Substitutions in a nanobody against a RelE/ParE family toxin

The target is a bacterial type II toxin-antitoxin system toxin of the RelE/ParE family: MRVELSAYVEPDLDEIAAYIAADHPARAVSFIDEIAERFKRIGENPRLYQVRPDIRPDMRLAVHGKYLIMFWILVDSVSIERVVHGSRNLVDLAYPEGHTGNA

The starting binder is a 125-residue nanobody (VHH): EVQLVESGGGLVQPGGSLRLSCAASGVTFRTYATGWFRQAPGKGREFVATHADRGGSVRTNYADSVKGRFTISRDNAGNSVYLQMNSLRAEDTAVYYCLFLVRLLGGGFILRLYWGQGTQVTVSS

Here is the predicted structure of the unmutated complex.
């Protein structure tokens, strides 16, 4: 399936790349390359990833090291919504318009 | 293409100071991180310092051997990085290389790491 990136993915990757680069600049480059390849693999078999309705209806997660790729399946495409550290509040990230995690 | 040019190296006595500069130029880019590595004769390239700015959050890291003596900084435009080296020792003698981790503008999310050509620092009495 075609892979689409939400408007949040680029800022998410900016934050991660800057974080990694403070300690290991070369690792920041290789990490971004790995994430791009993971996006491709998600698009090839998106239904292999478990639905996480506890975060948001129809949301799925792919694990990549300490990071999670949050996405869902649309009619003709896969939409990558977020790329975040696994310690983050995933419900807050799934509802960027001010959801606080109480719903 | 992005090109880096280091300057400010030279010969200095122990206890002296030098300020290294590195200027980035070329295609349009946004700088994610900068840093300095060094290579002494017969050794591999070793980490010295990094500077990353993530939307107003500055993170710097230093090798233990230079903490308290060296300071990394960047100009407001982000196209130059500096290394202030104080209390220099003979073991600081090396070729110093700057690096820039940049995002190239004009298509996709493209991240590239560039290295400078190196500048010699010699600490000797």
């Amino acid at each position: 399936m075609r892979v689409e990136l939400s408007a949040y993915v680029e800022p998410d990757l900016d934050e991660i790349a800057a974080y990694i680069a403070a300690d290991h600049p070369a690792r920041a480059v290789s990490f971004i390359d790995e994430i791009a390849e993971r996006f491709k693999r998600i698009g090839e078999n998106p239904r292999l990833y478990q639905v996480r309705p506890d975060i948001r209806p129809d949301m799925r997660l792919a694990v990549h090291g300490k990071y999670l790729i949050m996405f869902w399946i649309l009619v003709d495409s896969v939409s990558i919504e977020r790329v975040v550290h696994g310690s983050r509040n995933l419900v807050d990230l799934a509802y960027p318009e001010g959801h606080t995690g109480n719903a | 293409e992005v090109q880096l040019v280091e300057s400010g190296g030279g010969l200095v006595q122990p206890g002296g100071s030098l300020r290294l500069s590195c200027a980035a130029s070329g295609v349009t880019f946004r700088t994610y991180a900068t840093g300095w590595f060094r290579q002494a004769p017969g050794k591999g390239r070793e980490f010295v310092a990094t500077h990353a700015d993530r939307g107003g959050s500055v993170r710097t890291n230093y090798a233990d051997s230079v903490k308290g003596r060296f300071t990394i900084s960047r100009d407001n435009a982000g196209n130059s990085v500096y290394l202030q080296m104080n209390s220099l020792r003979a073991e600081d003698t090396a070729v110093y290389y700057c690096l820039f981790l940049v995002r190239l503008l004009g298509g996709g999310f493209i991240l590239r790491l560039y290295w400078g050509q190196g500048t010699q620092v010699t600490v000797s009495s």

The site is a helical surface of the toxin, with acidic E10 and D14 at one end, an alanine-rich stretch (A17, A18, A21, A22) leading to P25 and A26, and a nonpolar patch of L13, A28, V29 and I32. In the starting model, the nanobody's CDR1 reaches target D14, CDR2 lies by the alanines, and CDR3 spans from target E10 to A26. Numbering is sequential along each chain, without an antibody scheme.

All structures and binding outcomes here come from computation, and none has been measured. Each mutant is compared with the parent, meaning the best design up to that point.

1. L111->Y is disfavored by the calculation. The parent's CDR3 leucine sits against target A28, V29 and I32, while the tyrosine mutant cannot be placed reliably on the toxin. A plausible reading is that this patch suits a compact aliphatic side chain better than a larger ring with a polar tip. L111 stays.

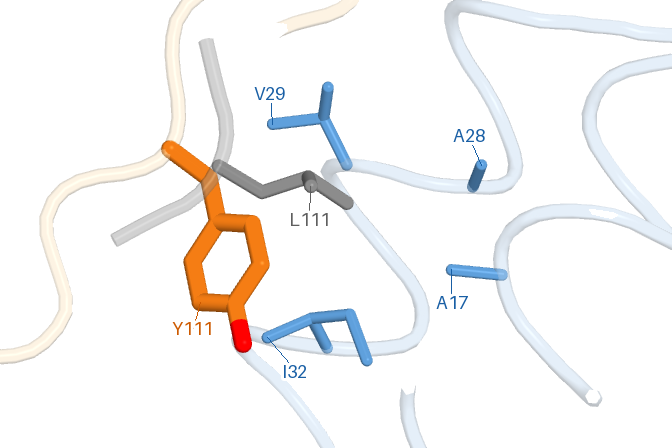
L111->Y laid onto the parent's pose near target A28, V29 and I32, with the old side chain gray, the new one orange and target residues blue. Throughout, dashed lines are the polar contacts of just the one model drawn; a bond that most other predictions lack is treated as absent in the text.

2. With F109->V, predicted binding is weaker. The CDR3 phenylalanine touches target E10, L13, D14 and I32, so it bridges the acidic end and the nonpolar patch. The valine mutant has no dependable pose to inspect. Valine is also hydrophobic, but is probably too short to cover that span, and the parent keeps F109.

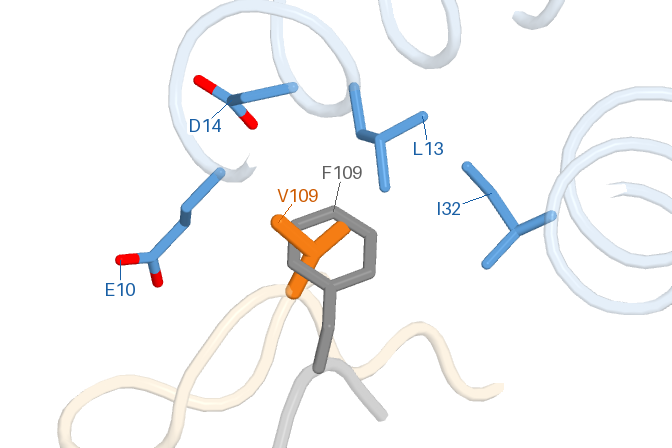
F109->V with target E10, L13, D14 and I32.

3. The calculation favors L99->R. Both side chains rest against target P25 from the base of CDR3, and the arginine shows no new salt bridge or hydrogen bond. Its aliphatic stem can stand in for leucine, but the contacts do not explain the gain. This mutant becomes the parent.

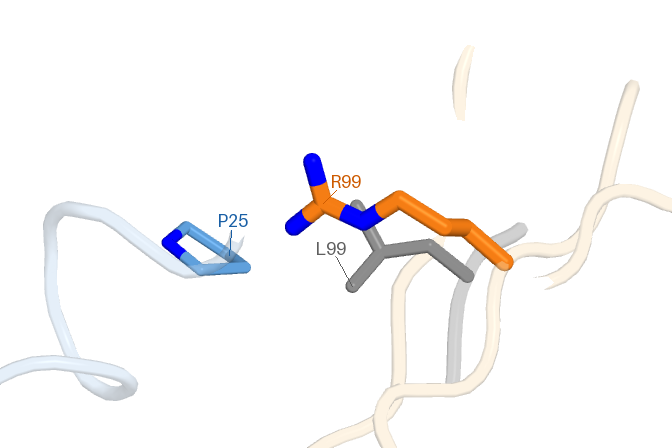
L99->R beside target P25.

4. R103->N makes predicted binding much weaker. In the parent, this CDR3 arginine lies against target E10 and forms a salt bridge with it. Asparagine is shorter and neutral, and the model no longer settles on a trustworthy complex. The charge pair is likely an important anchor, so R103 remains.

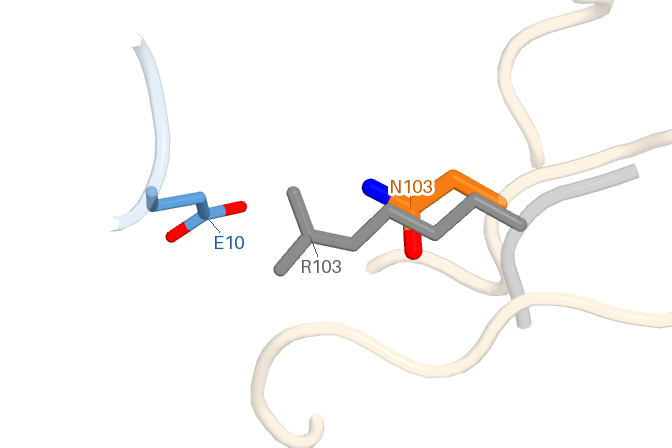
R103->N with target E10.

5. L111->P is strongly disfavored by the calculation. Where leucine covered target A28, V29 and I32, the mutant's placement is uncertain. Proline has little reach, lacks a backbone NH and restricts the loop's shape, any of which could hurt. Taken with the tyrosine result, this suggests a patch that is particular about size and shape. Leucine is retained.

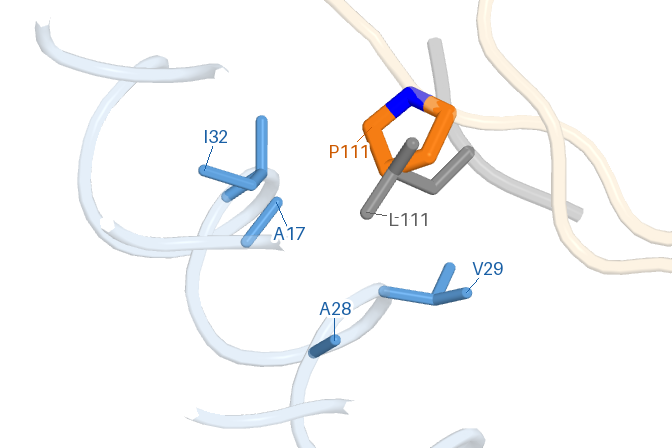
L111->P near target A28, V29 and I32.

6. For L101->Y, predicted binding is far weaker. The parent's CDR3 leucine contacts target A21 and P25, and the mutant yields no convincing arrangement of the two proteins. Such small target side chains let the binder approach closely, which may leave no room for a tyrosine ring. The substitution is dropped.

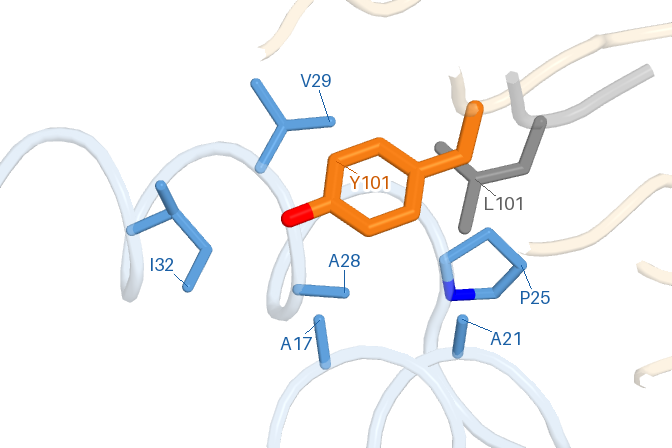
L101->Y among target A17, A21, P25 and A28.

7. The double substitution A52->I/R54->I in CDR2 is favored by the calculation. Binder A52 only grazed target A22, whereas I52 packs against it. Binder R54 lay against target E15 and A18, and I54 lies against D14 and A18. Elsewhere, binder Y32 loses target A17 and binder L101 loses P25. Branched nonpolar side chains seem a good match for exposed alanine methyl groups, though this mutant cannot show which substitution is responsible. Both are carried forward.

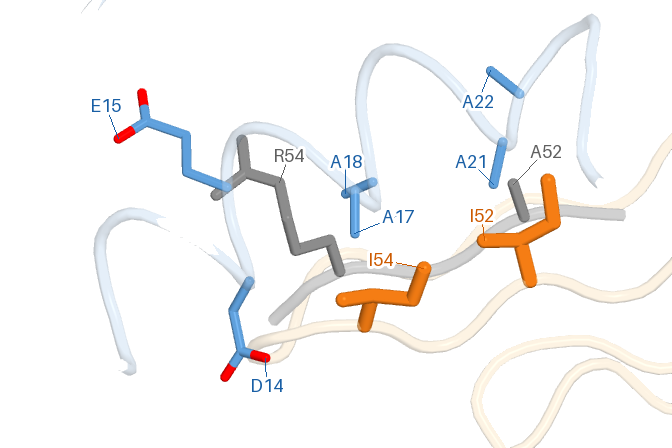
A52->I/R54->I with target D14, E15, A18, A21 and A22.

8. I52->L gives stronger predicted binding. The contact at this position moves from target A22 to A21. The two side chains are isomers, so the gain presumably comes from shape: leucine branches one carbon farther from the backbone and may settle more comfortably on the alanines. The L52 mutant is the new parent.

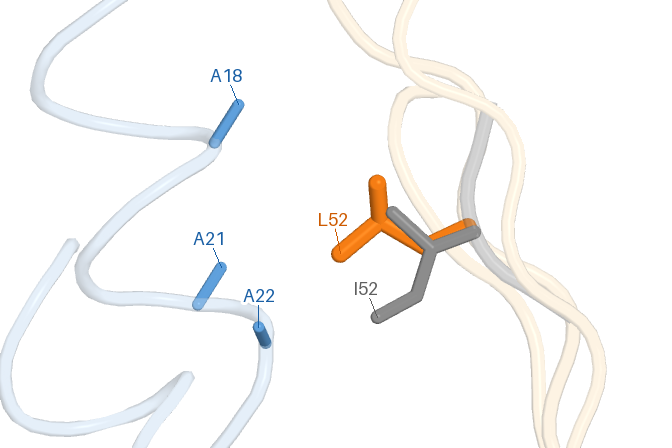
I52->L beside target A18, A21 and A22.

9. Restoring the original residue with I54->R is disfavored by the calculation. Arginine keeps target A18 but gives up D14, and forms no salt bridge despite the acidic residues nearby. Binder L52 loses target A21, and the parent's salt bridge between binder R30 and target E10 disappears. New contacts from binder Y32 to target A17 and A18, and from binder R99 to P25, evidently do not compensate. This single change shows that isoleucine contributes in its own right, at least alongside L52, and I54 stays.

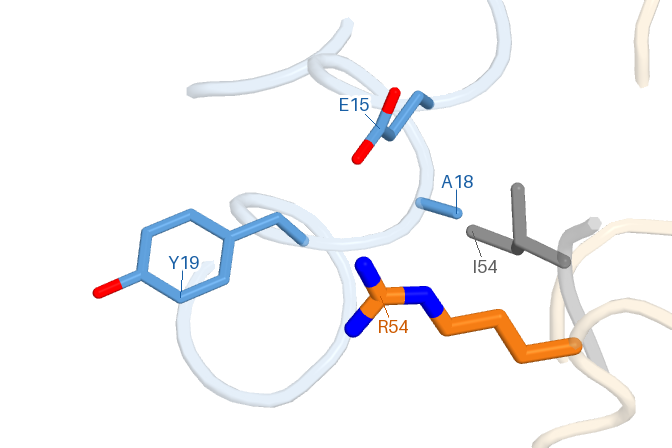
I54->R, with the parent laid onto the mutant's pose, near target E15, A18 and Y19.

10. Predicted binding is much weaker with L113->F. The CDR3 leucine touches target A26, and phenylalanine extends this to P25 and V29. Binder Y32 also gains target A17, and binder R59 gains a hydrogen bond to the A22 backbone and a salt bridge to D23. At the other end, binder R30 loses its salt bridge to target E10 and binder I54 loses D14. The larger ring may shift the nanobody away from the acidic end, although the contacts hardly account for so large a drop. L113 is kept.

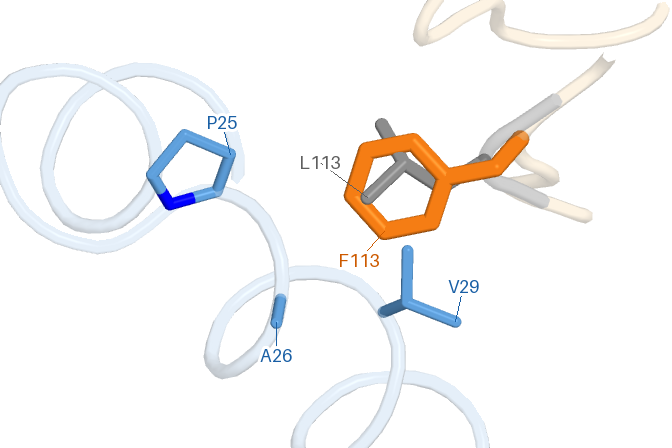
L113->F against target P25, A26 and V29.

11. The calculation disfavors I54->M. Like arginine, methionine holds target A18 but loses D14, and again the binder's L52 contact with target A21 and R30 salt bridge with E10 go missing. Binder R99 and L113 both pick up target P25. Since methionine is nonpolar, hydrophobicity alone is not enough here. Both replacements are long and flexible, which suggests that isoleucine's compact, branched shape matters. The parent is unchanged.

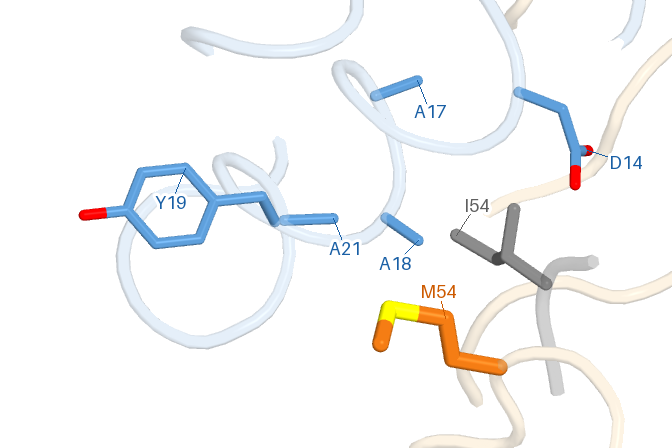
I54->M near target D14, A17, A18 and A21.

12. F109->P leads to far weaker predicted binding. The ring's contacts with target E10, L13, D14 and I32 all vanish, and proline touches L5 instead. As with valine, a small side chain probably cannot fill the space, and proline may also reshape CDR3. The substitution is not kept.

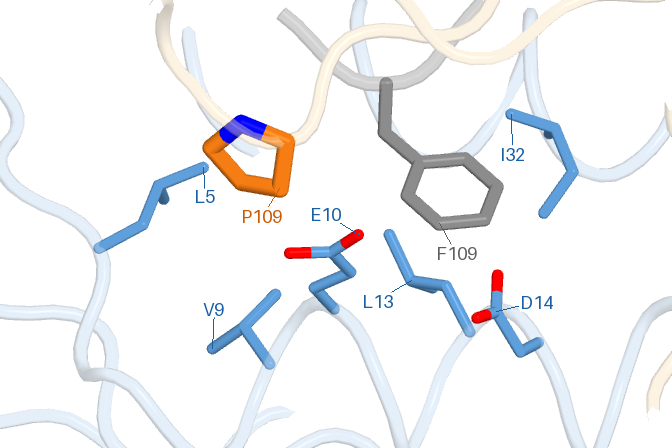
F109->P with target L5, E10, L13, D14 and I32.

13. R103->Y is heavily disfavored by the calculation. The parent has its salt bridge to target E10, while the mutant lacks a credible binding geometry. Tyrosine offers more reach than asparagine and can donate a hydrogen bond, but it too is neutral. Both results point to a need for positive charge here, and arginine stays.

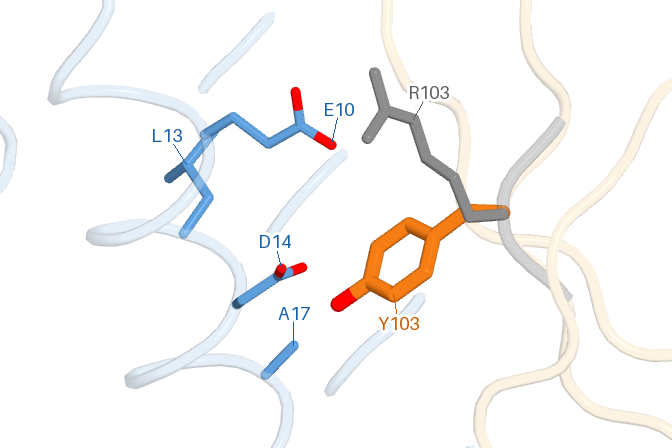
R103->Y laid onto the parent's pose near target E10, L13 and D14.

14. With G55->Y in CDR2, predicted binding is weaker. Glycine only brushes target D14, whereas tyrosine packs against D14 and E15 and hydrogen-bonds to the E15 backbone. Binder Y32 gains target A17, and binder R99 and L101 gain P25. However, binder L52 loses target A21, I54 loses D14, and R30 loses its salt bridge to E10. The ring may win its contacts at its neighbors' expense, or the loop may need glycine's flexibility. G55 remains.

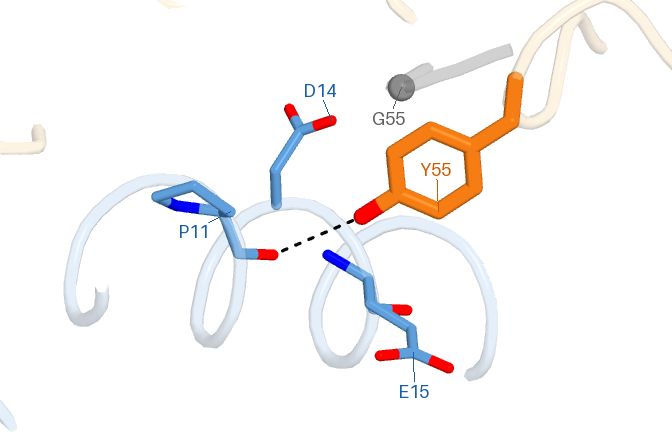
G55->Y beside target P11, D14 and E15.

15. R99->Y is disfavored by the calculation. In the current parent, arginine makes only marginal contact with target P25, and tyrosine packs against it. Binder F37 also reaches P25, and binder Y32 gains target A17 and a hydrogen bond to the D14 backbone, while binder R30 loses its salt bridge to E10. The contacts give no clear reason for the result. Leucine and tyrosine both touch the proline, so arginine's advantage probably lies elsewhere. It is retained.

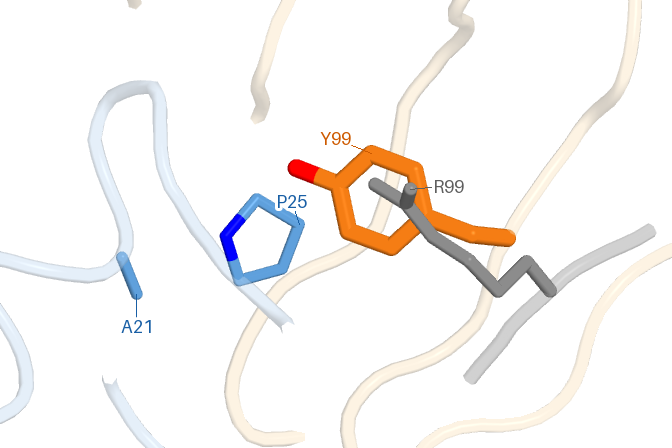
R99->Y near target A21 and P25.

16. F109->Y makes predicted binding stronger. The ring keeps its contacts with target E10, L13, D14 and I32, and the residue now hydrogen-bonds to both the side chain and the backbone of D14. Tyrosine seems to preserve the fit while adding a polar group where the target can use one. Binder R59 also gains contact with target A22. The salt bridge from binder R30 to target E10 is lost here too, so its loss alone is unlikely to explain the earlier declines. This mutant becomes the parent.

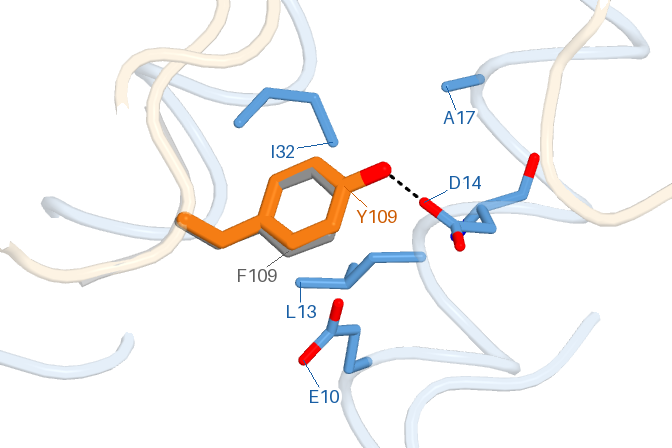
F109->Y with target E10, L13, D14 and I32.

17. Y109->R is strongly disfavored by the calculation. Tyrosine supplied both ring packing and hydrogen bonds to target D14, and with arginine the complex is not modelled with any confidence. A positive charge might look attractive beside target E10 and D14, but the position also faces L13 and I32, which probably call for an aromatic ring. Y109 stays.

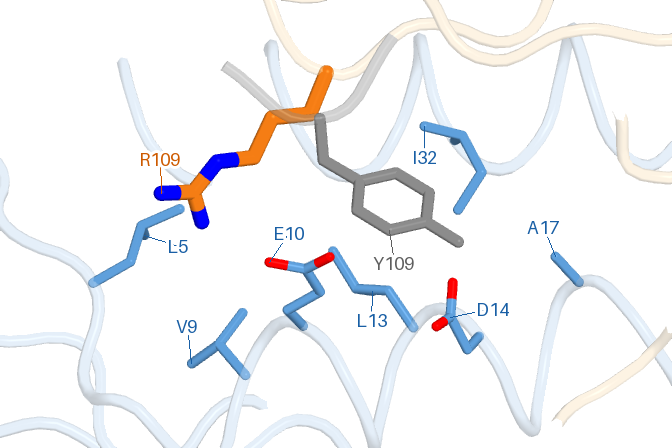
Y109->R laid onto the parent's pose near target E10, L13, D14 and I32.

The best design overall is mutant 16, which carries A52->L/R54->I/L99->R/F109->Y relative to the start. Its predicted binding is much stronger than the starting nanobody's, and its interface is modelled with confidence.

The final sequence is: EVQLVESGGGLVQPGGSLRLSCAASGVTFRTYATGWFRQAPGKGREFVATHLDIGGSVRTNYADSVKGRFTISRDNAGNSVYLQMNSLRAEDTAVYYCRFLVRLLGGGYILRLYWGQGTQVTVSS

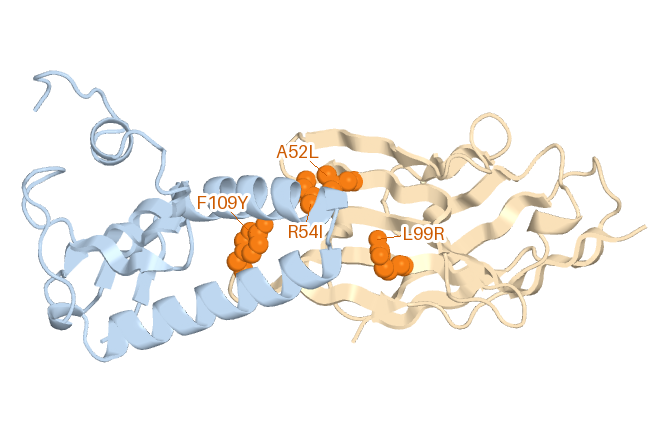
The whole final complex, with the target pale blue, the binder pale orange and the side chains that differ from the start shown as orange spheres.

Against this target, the predictions favor a binder that engages the acidic end and covers the nonpolar surface with closely fitting side chains. The acidic end is best served by arginine at binder 103, paired with target E10, and tyrosine at 109, packed on L13 and I32 and hydrogen-bonded to D14. In the final model, binder Y32 also hydrogen-bonds to target D14, R112 forms a salt bridge with D33, and R59 touches A22, though none of these was varied.

On the nonpolar surface, the calculation prefers branched aliphatic residues: binder L52 on target A21 and A22, I54 on A18 and neighboring D14, L111 on A28, V29 and I32, and L113 on A26. It also prefers leucine at 101, glycine at 55 and, for reasons the contacts leave open, arginine at 99.

The predictions argue against neutral replacements for R103, non-aromatic residues at 109, proline at 109 or 111, long flexible chains at 54, and aromatic rings at 55, 99, 101, 111 or 113. At 55, 99 and 113 a ring adds contacts and still weakens predicted binding, so extra contact is worth having only when it suits the interface as a whole.